The surface covered by the binder was an exposed β-strand and the adjoining sheet face, where isoleucines lay among histidine, asparagine and lysine side chains. It belonged to a polysaccharide lyase beta-sandwich domain-containing protein from Streptobacillus moniliformis. The starting design, a 67-residue minibinder, paired its first strand with the target's strand and laid its second helix across the sheet.

Target sequence: MKRLDNVAHIIKKDNILAINSWKSDKLYFDGIEINNEISLIRKVNGTNVSLTIADPNHRLSEAKIVLDGYYTSKDLPVINKNNKTIITFKLDKNGMSKTINLIKK

Starting binder: SLPKIYLMFEGKIYAFNIKEDLEEGKKEFRKELFEEFKDKKSEKELEKEFEEIWGSFEKDFREFLNQ

The two are predicted to dock like this:
Amino acid sequence: MKRLDNVAHIIKKDNILAINSWKSDKLYFDGIEINNEISLIRKVNGTNVSLTIADPNHRLSEAKIVLDGYYTSKDLPVINKNNKTIITFKLDKNGMSKTINLIKK
Amino acid sequence: SLPKIYLMFEGKIYAFNIKEDLEEGKKEFRKELFEEFKDKKSEKELEKEFEEIWGSFEKDFREFLNQ
């Protein structure tokens, strides 16, 4: 079965960005790199940024998100390197979403 | 403001705003998708991919508007 790269839809309105990526190994949009088939919602309020991430197809035990720029989080450790922030975290096998709260430096 | 939509397929990005209704956007996306890939994929394959992409997008867009 051939896998289709970069099959996704993205909806952006005001301070909300919704990305739904499927049949894709990698997606980059608006300062966010996603290396998984996931559902992501970003909400921005000043320096406060929330990411809500889900694995609705139950394909992943772990997700990796890379952001342009530096962020901190009290929810989990992040790696700041080369003007990027790398976030790796475990996904719920039931497909429930997880929200990560970030502060942009 | 109006939502901005980006549909991605096979390394191509299709961008548009929804101004009036989804049916006009659907026709525009289908036209652009078929023009881009008419020499690379059969009409039946393109129709199937188009329906999968648009169907998934439409459901998520309606949910997005209800937030």

All structures and outcomes here came from computational prediction rather than measurement, and real binding may differ.

## Mutant 1: L7Q+E10Q+F57L

In the starting binder, Leu7 on the strand lay against target His9, loop residue Glu10 made a backbone hydrogen bond to target Asp5, and Phe57 on the second helix covered target His9 and Ile11. The predicted effect of replacing them was negative. Gln7 hydrogen-bonded to target Ala8 and His9, and Gln10 paired with target Asn6, but Leu57 no longer reached Ile11. The new polar contacts may not have repaid the lost hydrophobic packing.

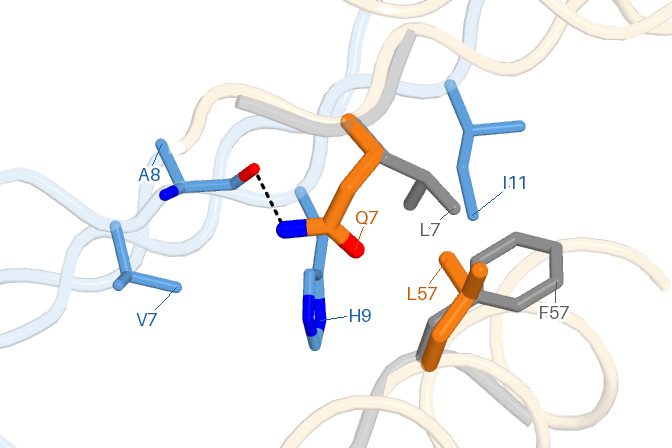
L7Q+F57L near target Ala8, His9 and Ile11, with old side chains gray, new ones orange and target residues blue. Dashes in these pictures mark polar contacts in a single prediction; some don't hold up in repeat predictions, and the text doesn't count them.

## Mutant 2: P3D+Y6W+F64M

On the binder's strand, Pro3 touched target Lys13, while Tyr6 paired with target Ile10 and packed against it and Phe29. Helix residue Phe64 sat among target Ile11, Lys13, Ile16 and Ala18. This mutant was predicted to bind much more weakly and could not be placed reliably, leaving no contacts to explain why.

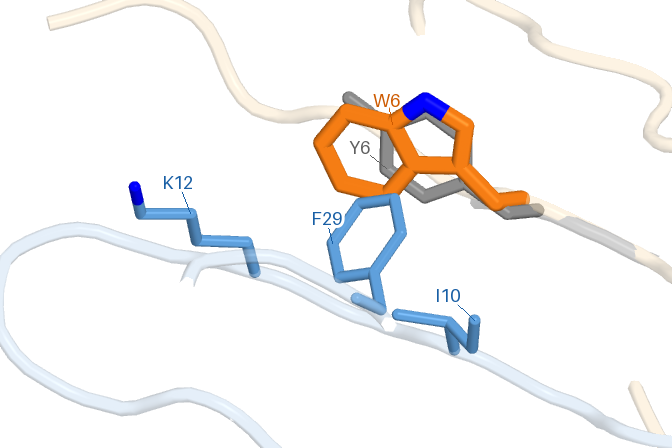
Y6W beside target Ile10, Lys12 and Phe29.

## Mutant 3: Y6P+S56D+F57V

Binder Tyr6 was replaced again, along with Ser56, which rested on target Trp22, and Phe57, which covered target His9 and Ile11. The predicted effect was strongly negative, with no dependable binding geometry. Proline lacks the amide hydrogen used in strand pairing and valine has a short reach, so either could have contributed.

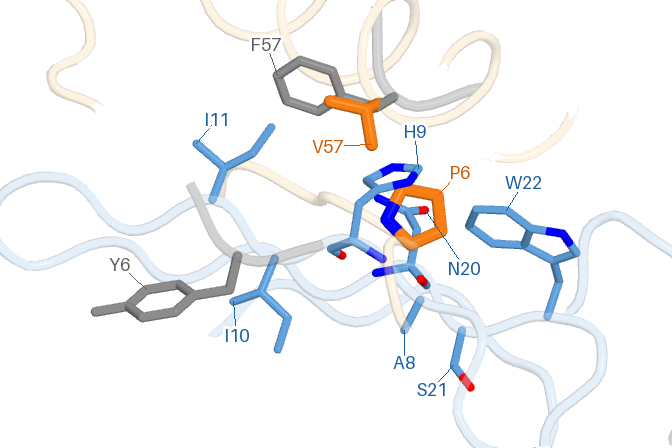
Y6P+F57V laid onto the earlier design's pose, near target His9, Ile10 and Ile11.

## Mutant 4: P3Y+F9Y

At opposite ends of the binder's strand, Pro3 contacted target Lys13 and Phe9 shared a backbone hydrogen bond with target Asn6. With tyrosine at both positions, the design was predicted to bind more tightly and replaced the start as the running best. Tyr3 lay against Lys13, Tyr9 only grazed target Asn6 and Val7, and binder Ser1 lost its hydrogen bond to target Asp14. A broad ring along the lysine's aliphatic stem may have helped, though the contacts offered no clear explanation.

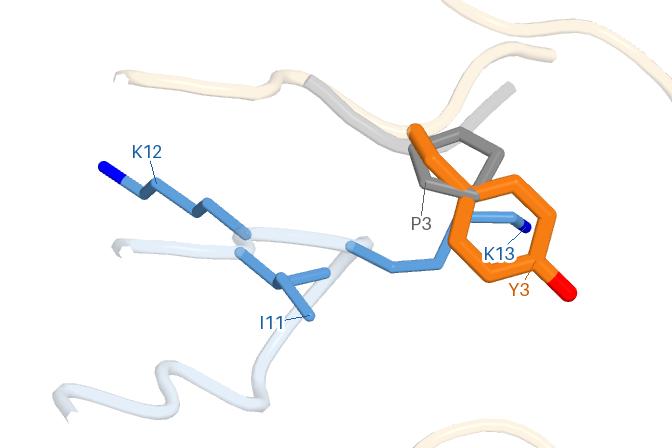
P3Y beside target Ile11, Lys12 and Lys13.

## Mutant 5: Y3M+Y9F+E52D

In the running best, Tyr3 met target Lys13, Tyr9 skimmed target Asn6 and Val7, and helix residue Glu52 leaned on target Leu4. These mutations had a negative predicted effect. Met3 kept the Lys13 contact and Phe9 settled against Val7, but Asp52 scarcely reached Leu4. The shorter acid or the missing ring at position 3 may have been responsible.

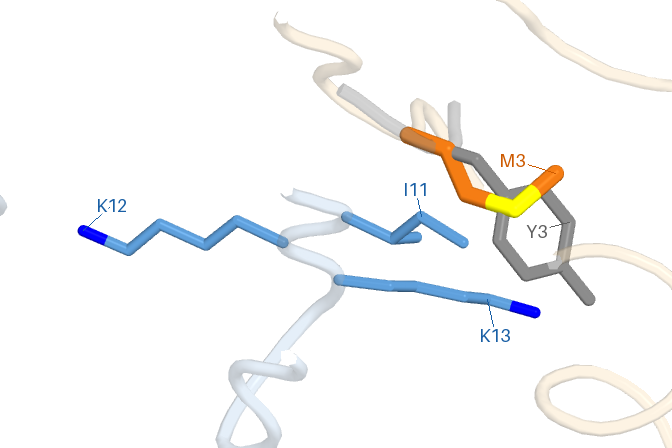
Y3M beside target Ile11, Lys12 and Lys13.

## Mutant 6: E52R+D60K+F64G

Along the binder's second helix, Glu52 touched target Leu4, Asp60 hydrogen-bonded to target His9 and Asn20, and Phe64 filled the patch around target Ile11 and Ile16. Predicted binding became much weaker. Lys60 remained beside His9 and Asn20 without the hydrogen bonds, and neither Arg52 nor Gly64 held a lasting contact. Losing a polar and a hydrophobic anchor together was the likely cause.

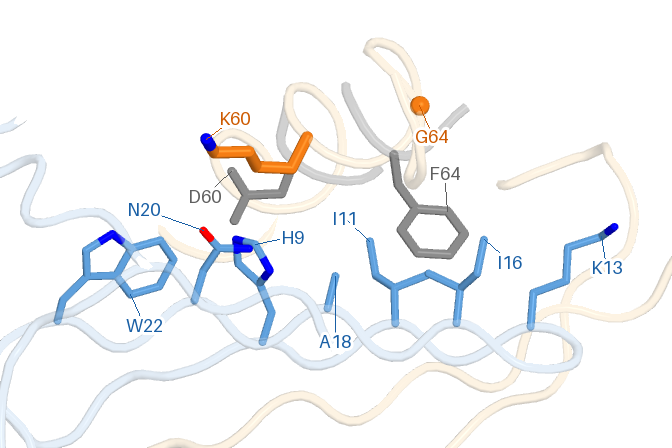
D60K+F64G over target His9, Ile11, Ile16 and Asn20.

## Mutant 7: Y6F+F57Y

Binder Tyr6, against target Ile10 and Phe29, lost a hydroxyl, while binder Phe57, against target His9 and Ile11, gained one. The predicted effect was strongly negative, and the binder's placement became uncertain. Burying an unpaired hydroxyl at position 57 might have been costly, but neither mutation was tested alone.

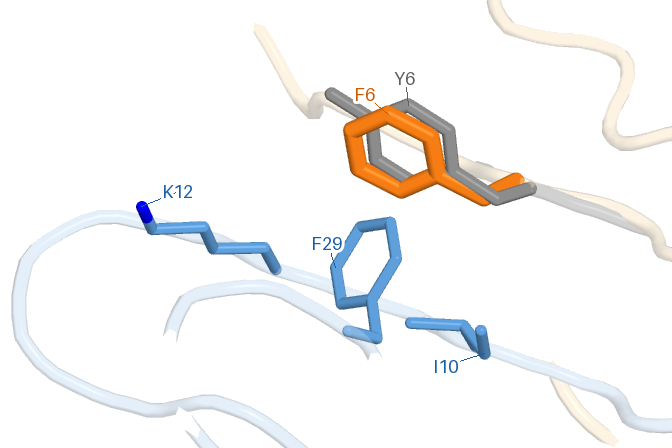
Y6F beside target Ile10, Lys12 and Phe29.

## Mutant 8: Y6I+L7F+E52R

Binder Tyr6 contacted target Ile10 and Phe29, Leu7 met target His9, and Glu52 met target Leu4. Their replacement had a positive predicted effect, and all three mutations were carried forward. The new residues kept the same partners, while binder Phe64 also reached target Lys12 and binder Gln67 hydrogen-bonded to target Lys43. Isoleucine's preference for strands and phenylalanine's larger face against histidine may have improved the fit.

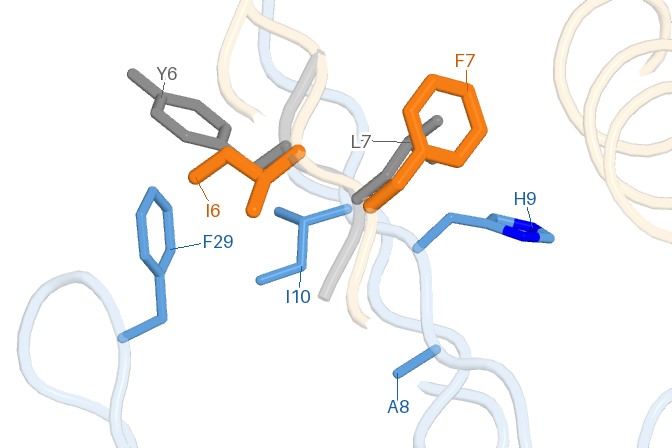
Y6I+L7F against target His9, Ile10 and Phe29.

## Mutant 9: K4I+K41R

The binder's Lys4 paired through its backbone with target Lys12, whereas loop residue Lys41 had no stable target partner. The mutant was predicted to bind more weakly than the running best. Ile4 preserved the pairing and Arg41 stayed unengaged. Binder Ile6 lost packing against target Ile10, as did Gln67 against target Lys43, but other contacts formed, so the cause was unclear.

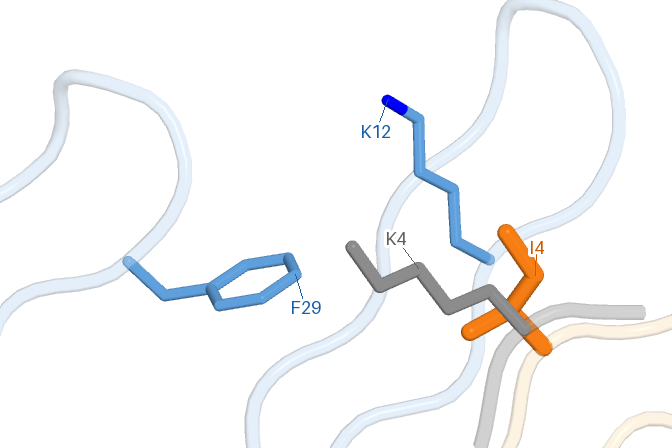
K4I near target Lys12 and Phe29.

## Mutant 10: Y3N+I5L+G11A

On the binder's strand, Tyr3 rested on target Lys13 and Ile5 on target Ile11, while Gly11 in the following loop made no consistent contact. A strongly negative predicted effect followed, with no trustworthy model of the complex. Asparagine and leucine favor strands less than the residues they replaced, and alanine may have strained the turn.

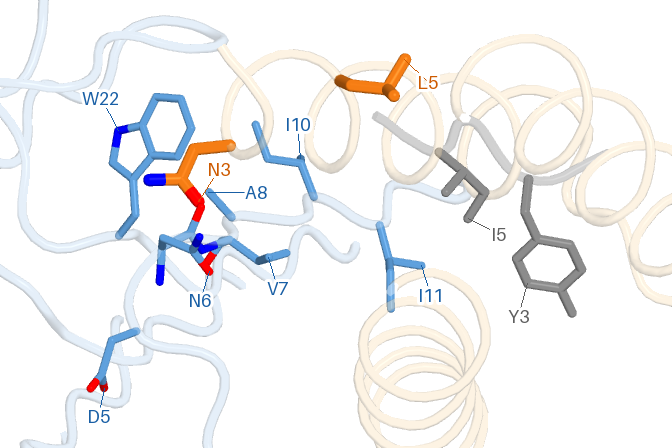
Y3N+I5L laid onto the earlier design's pose, with target Val7, Ala8, Ile10 and Ile11.

## Mutant 11: K4I+E10G+L65E

Binder Lys4 paired with target Lys12, Glu10 brushed target Asn6, and helix residue Leu65 had no regular target contact. This combination was predicted to bind more tightly and became the running best.

The binder's strand slid by two residues, so that Leu2 paired with target Lys12, Ile4 with target Ile10, and Ile6 with target Val7 and Ala8. Gly10 only brushed target Lys2, and Glu65 remained unengaged. Hydrophobic packing of Ile4 against Ile10 plausibly suited this register. However, K4I had produced no such shift alongside K41R, so the result probably depended on the accompanying mutations.

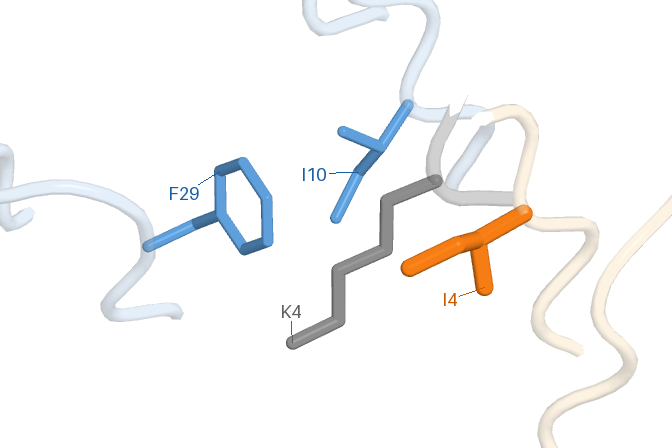
K4I near target Ile10 and Phe29, with the old binder laid onto the new pose.

## Mutant 12: K41R+R52Y+F64H

In the shifted binder, Lys41 and Arg52 hydrogen-bonded to the backbone of target Lys2 and Leu4, respectively. Arg52 also lay against the like-charged target Arg3, and Phe64 still occupied its hydrophobic patch. The predicted effect was negative. Arg41 kept its bond, but Tyr52 merely grazed target Asn6 and His64 lost contact with target Ala18. The missing bond to Leu4 and a more polar ring at position 64 may have outweighed any relief of charge repulsion.

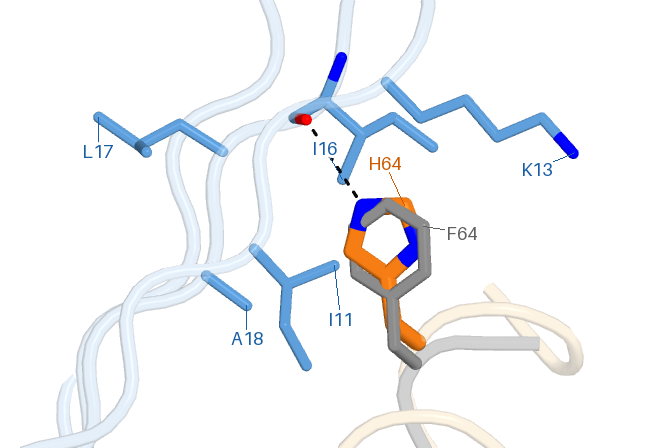
F64H among target Ile11, Lys13, Ile16 and Ala18.

## Mutant 13: Y9E+F57H+D60N

Binder Tyr9 lay on target Lys2 and Leu4, Phe57 covered target His9 and Ile11, and Asp60 hydrogen-bonded to target His9 and Asn20. Weaker binding was predicted for this mutant. Glu9 retained only Leu4, His57 hardly met His9, and Asn60 hydrogen-bonded only to Asn20. Binder Ile6 also lost its pairing with target Val7. The His9 region appeared to prefer a nonpolar ring beside a carboxylate.

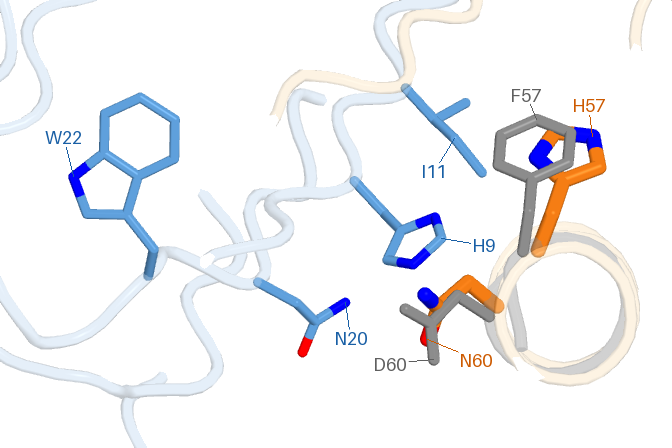
F57H+D60N near target His9, Ile11 and Asn20.

## Mutant 14: I4L+F7P+D60N

On the binder's strand, Ile4 paired with target Ile10 and Phe7 pressed against target Leu4, while helical Asp60 bridged target His9 and Asn20. The mutant was predicted to bind far more weakly, and no reliable arrangement emerged. Since an earlier mutant containing D60N had still docked, proline in the strand was the likelier culprit.

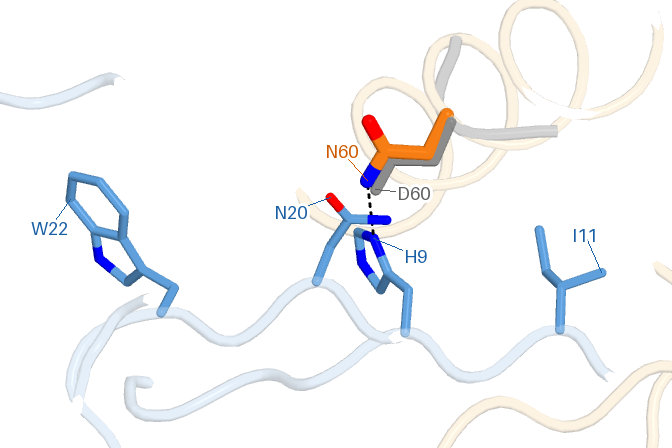
D60N near target His9, Asn20 and Trp22.

## Mutant 15: I6N+E20D+R52K

Binder Ile6 paired with and packed against target Val7 and Ala8, loop residue Glu20 skimmed target Lys13, and Arg52 engaged target Arg3 and Leu4. Here the predicted effect was strongly negative. The strand slipped back to its earlier register, with Asn6 opposite target Ile10 and Ile4 opposite target Lys12. Lys52 only brushed target Trp22, and Asp20 had no lasting partner. The shifted register may have relied on Ile6, Arg52 or both.

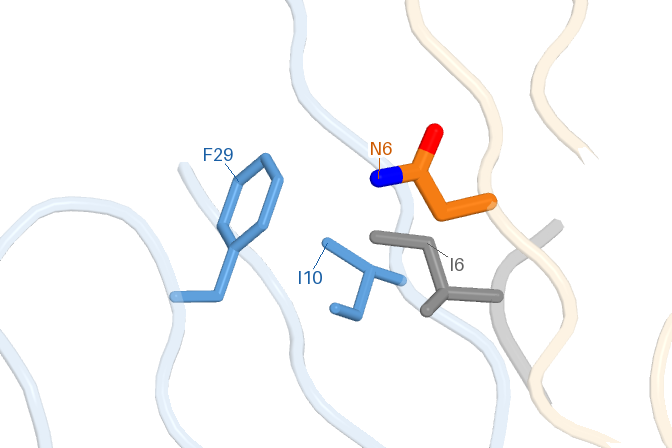
I6N near target Ile10 and Phe29, with the old binder laid onto the new pose.

## Mutant 16: F57Y+F61N+F64M

All three phenylalanines of this binder helix touched target Ile11, with Phe57 also on target His9 and Phe64 on target Lys13, Ile16 and Ala18. Replacing them had a negative predicted effect. Tyr57 kept both partners, but Asn61 scarcely reached Ile11 and Met64 held only Ile11 and Ile16. A new salt bridge between binder Glu65 and target Lys13 apparently could not offset the thinner hydrophobic cover.

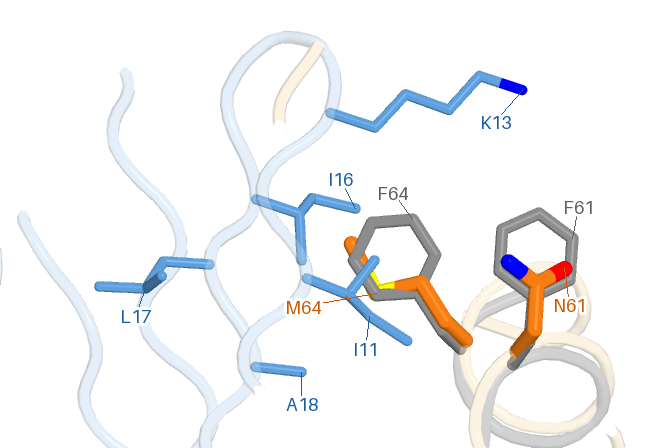
F61N+F64M over target Ile11, Lys13, Ile16 and Ala18.

## What the predictions favored

Mutant 11 was the best design overall, carrying P3Y+K4I+Y6I+L7F+F9Y+E10G+E52R+L65E. It was predicted to bind much more tightly than the start, through a confidently modelled interface.

Final binder: SLYIIIFMYGGKIYAFNIKEDLEEGKKEFRKELFEEFKDKKSEKELEKEFERIWGSFEKDFREFENQ

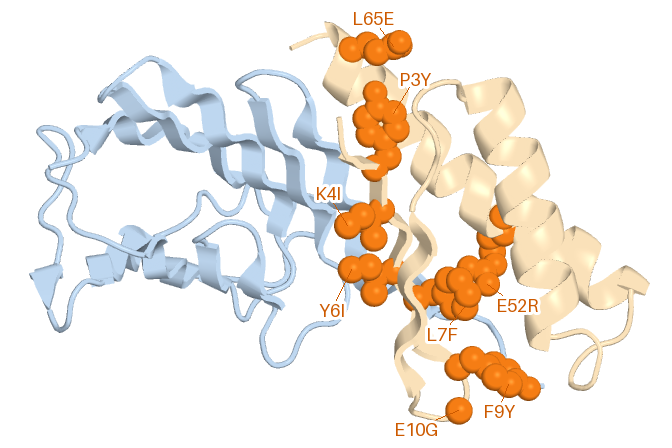
The final complex, with the target pale blue, the binder pale orange and side chains that differ from the start as orange spheres.

The predictions favored a hydrophobic binder strand paired with the target through Leu2, Ile4, Ile6 and Met8, with β-branched side chains at positions 4 and 6 and aromatic ones at 3, 7 and 9. Binder Phe7, Tyr9, Leu33, Phe37 and Ile53 gathered around target Leu4, whose backbone was hydrogen-bonded by the long polar side chains of binder Glu49 and Arg52.

On the second helix, they favored phenylalanines at 57, 61 and 64 around target Ile11, and aspartate at 60 for target His9 and Asn20. Mutations always came in groups, so individual roles remained inferences. Within that limit, the predictions argued against proline in the middle of the strand, asparagine at position 6, loss of the carboxylate at 60, and smaller or more polar side chains in the phenylalanine cluster.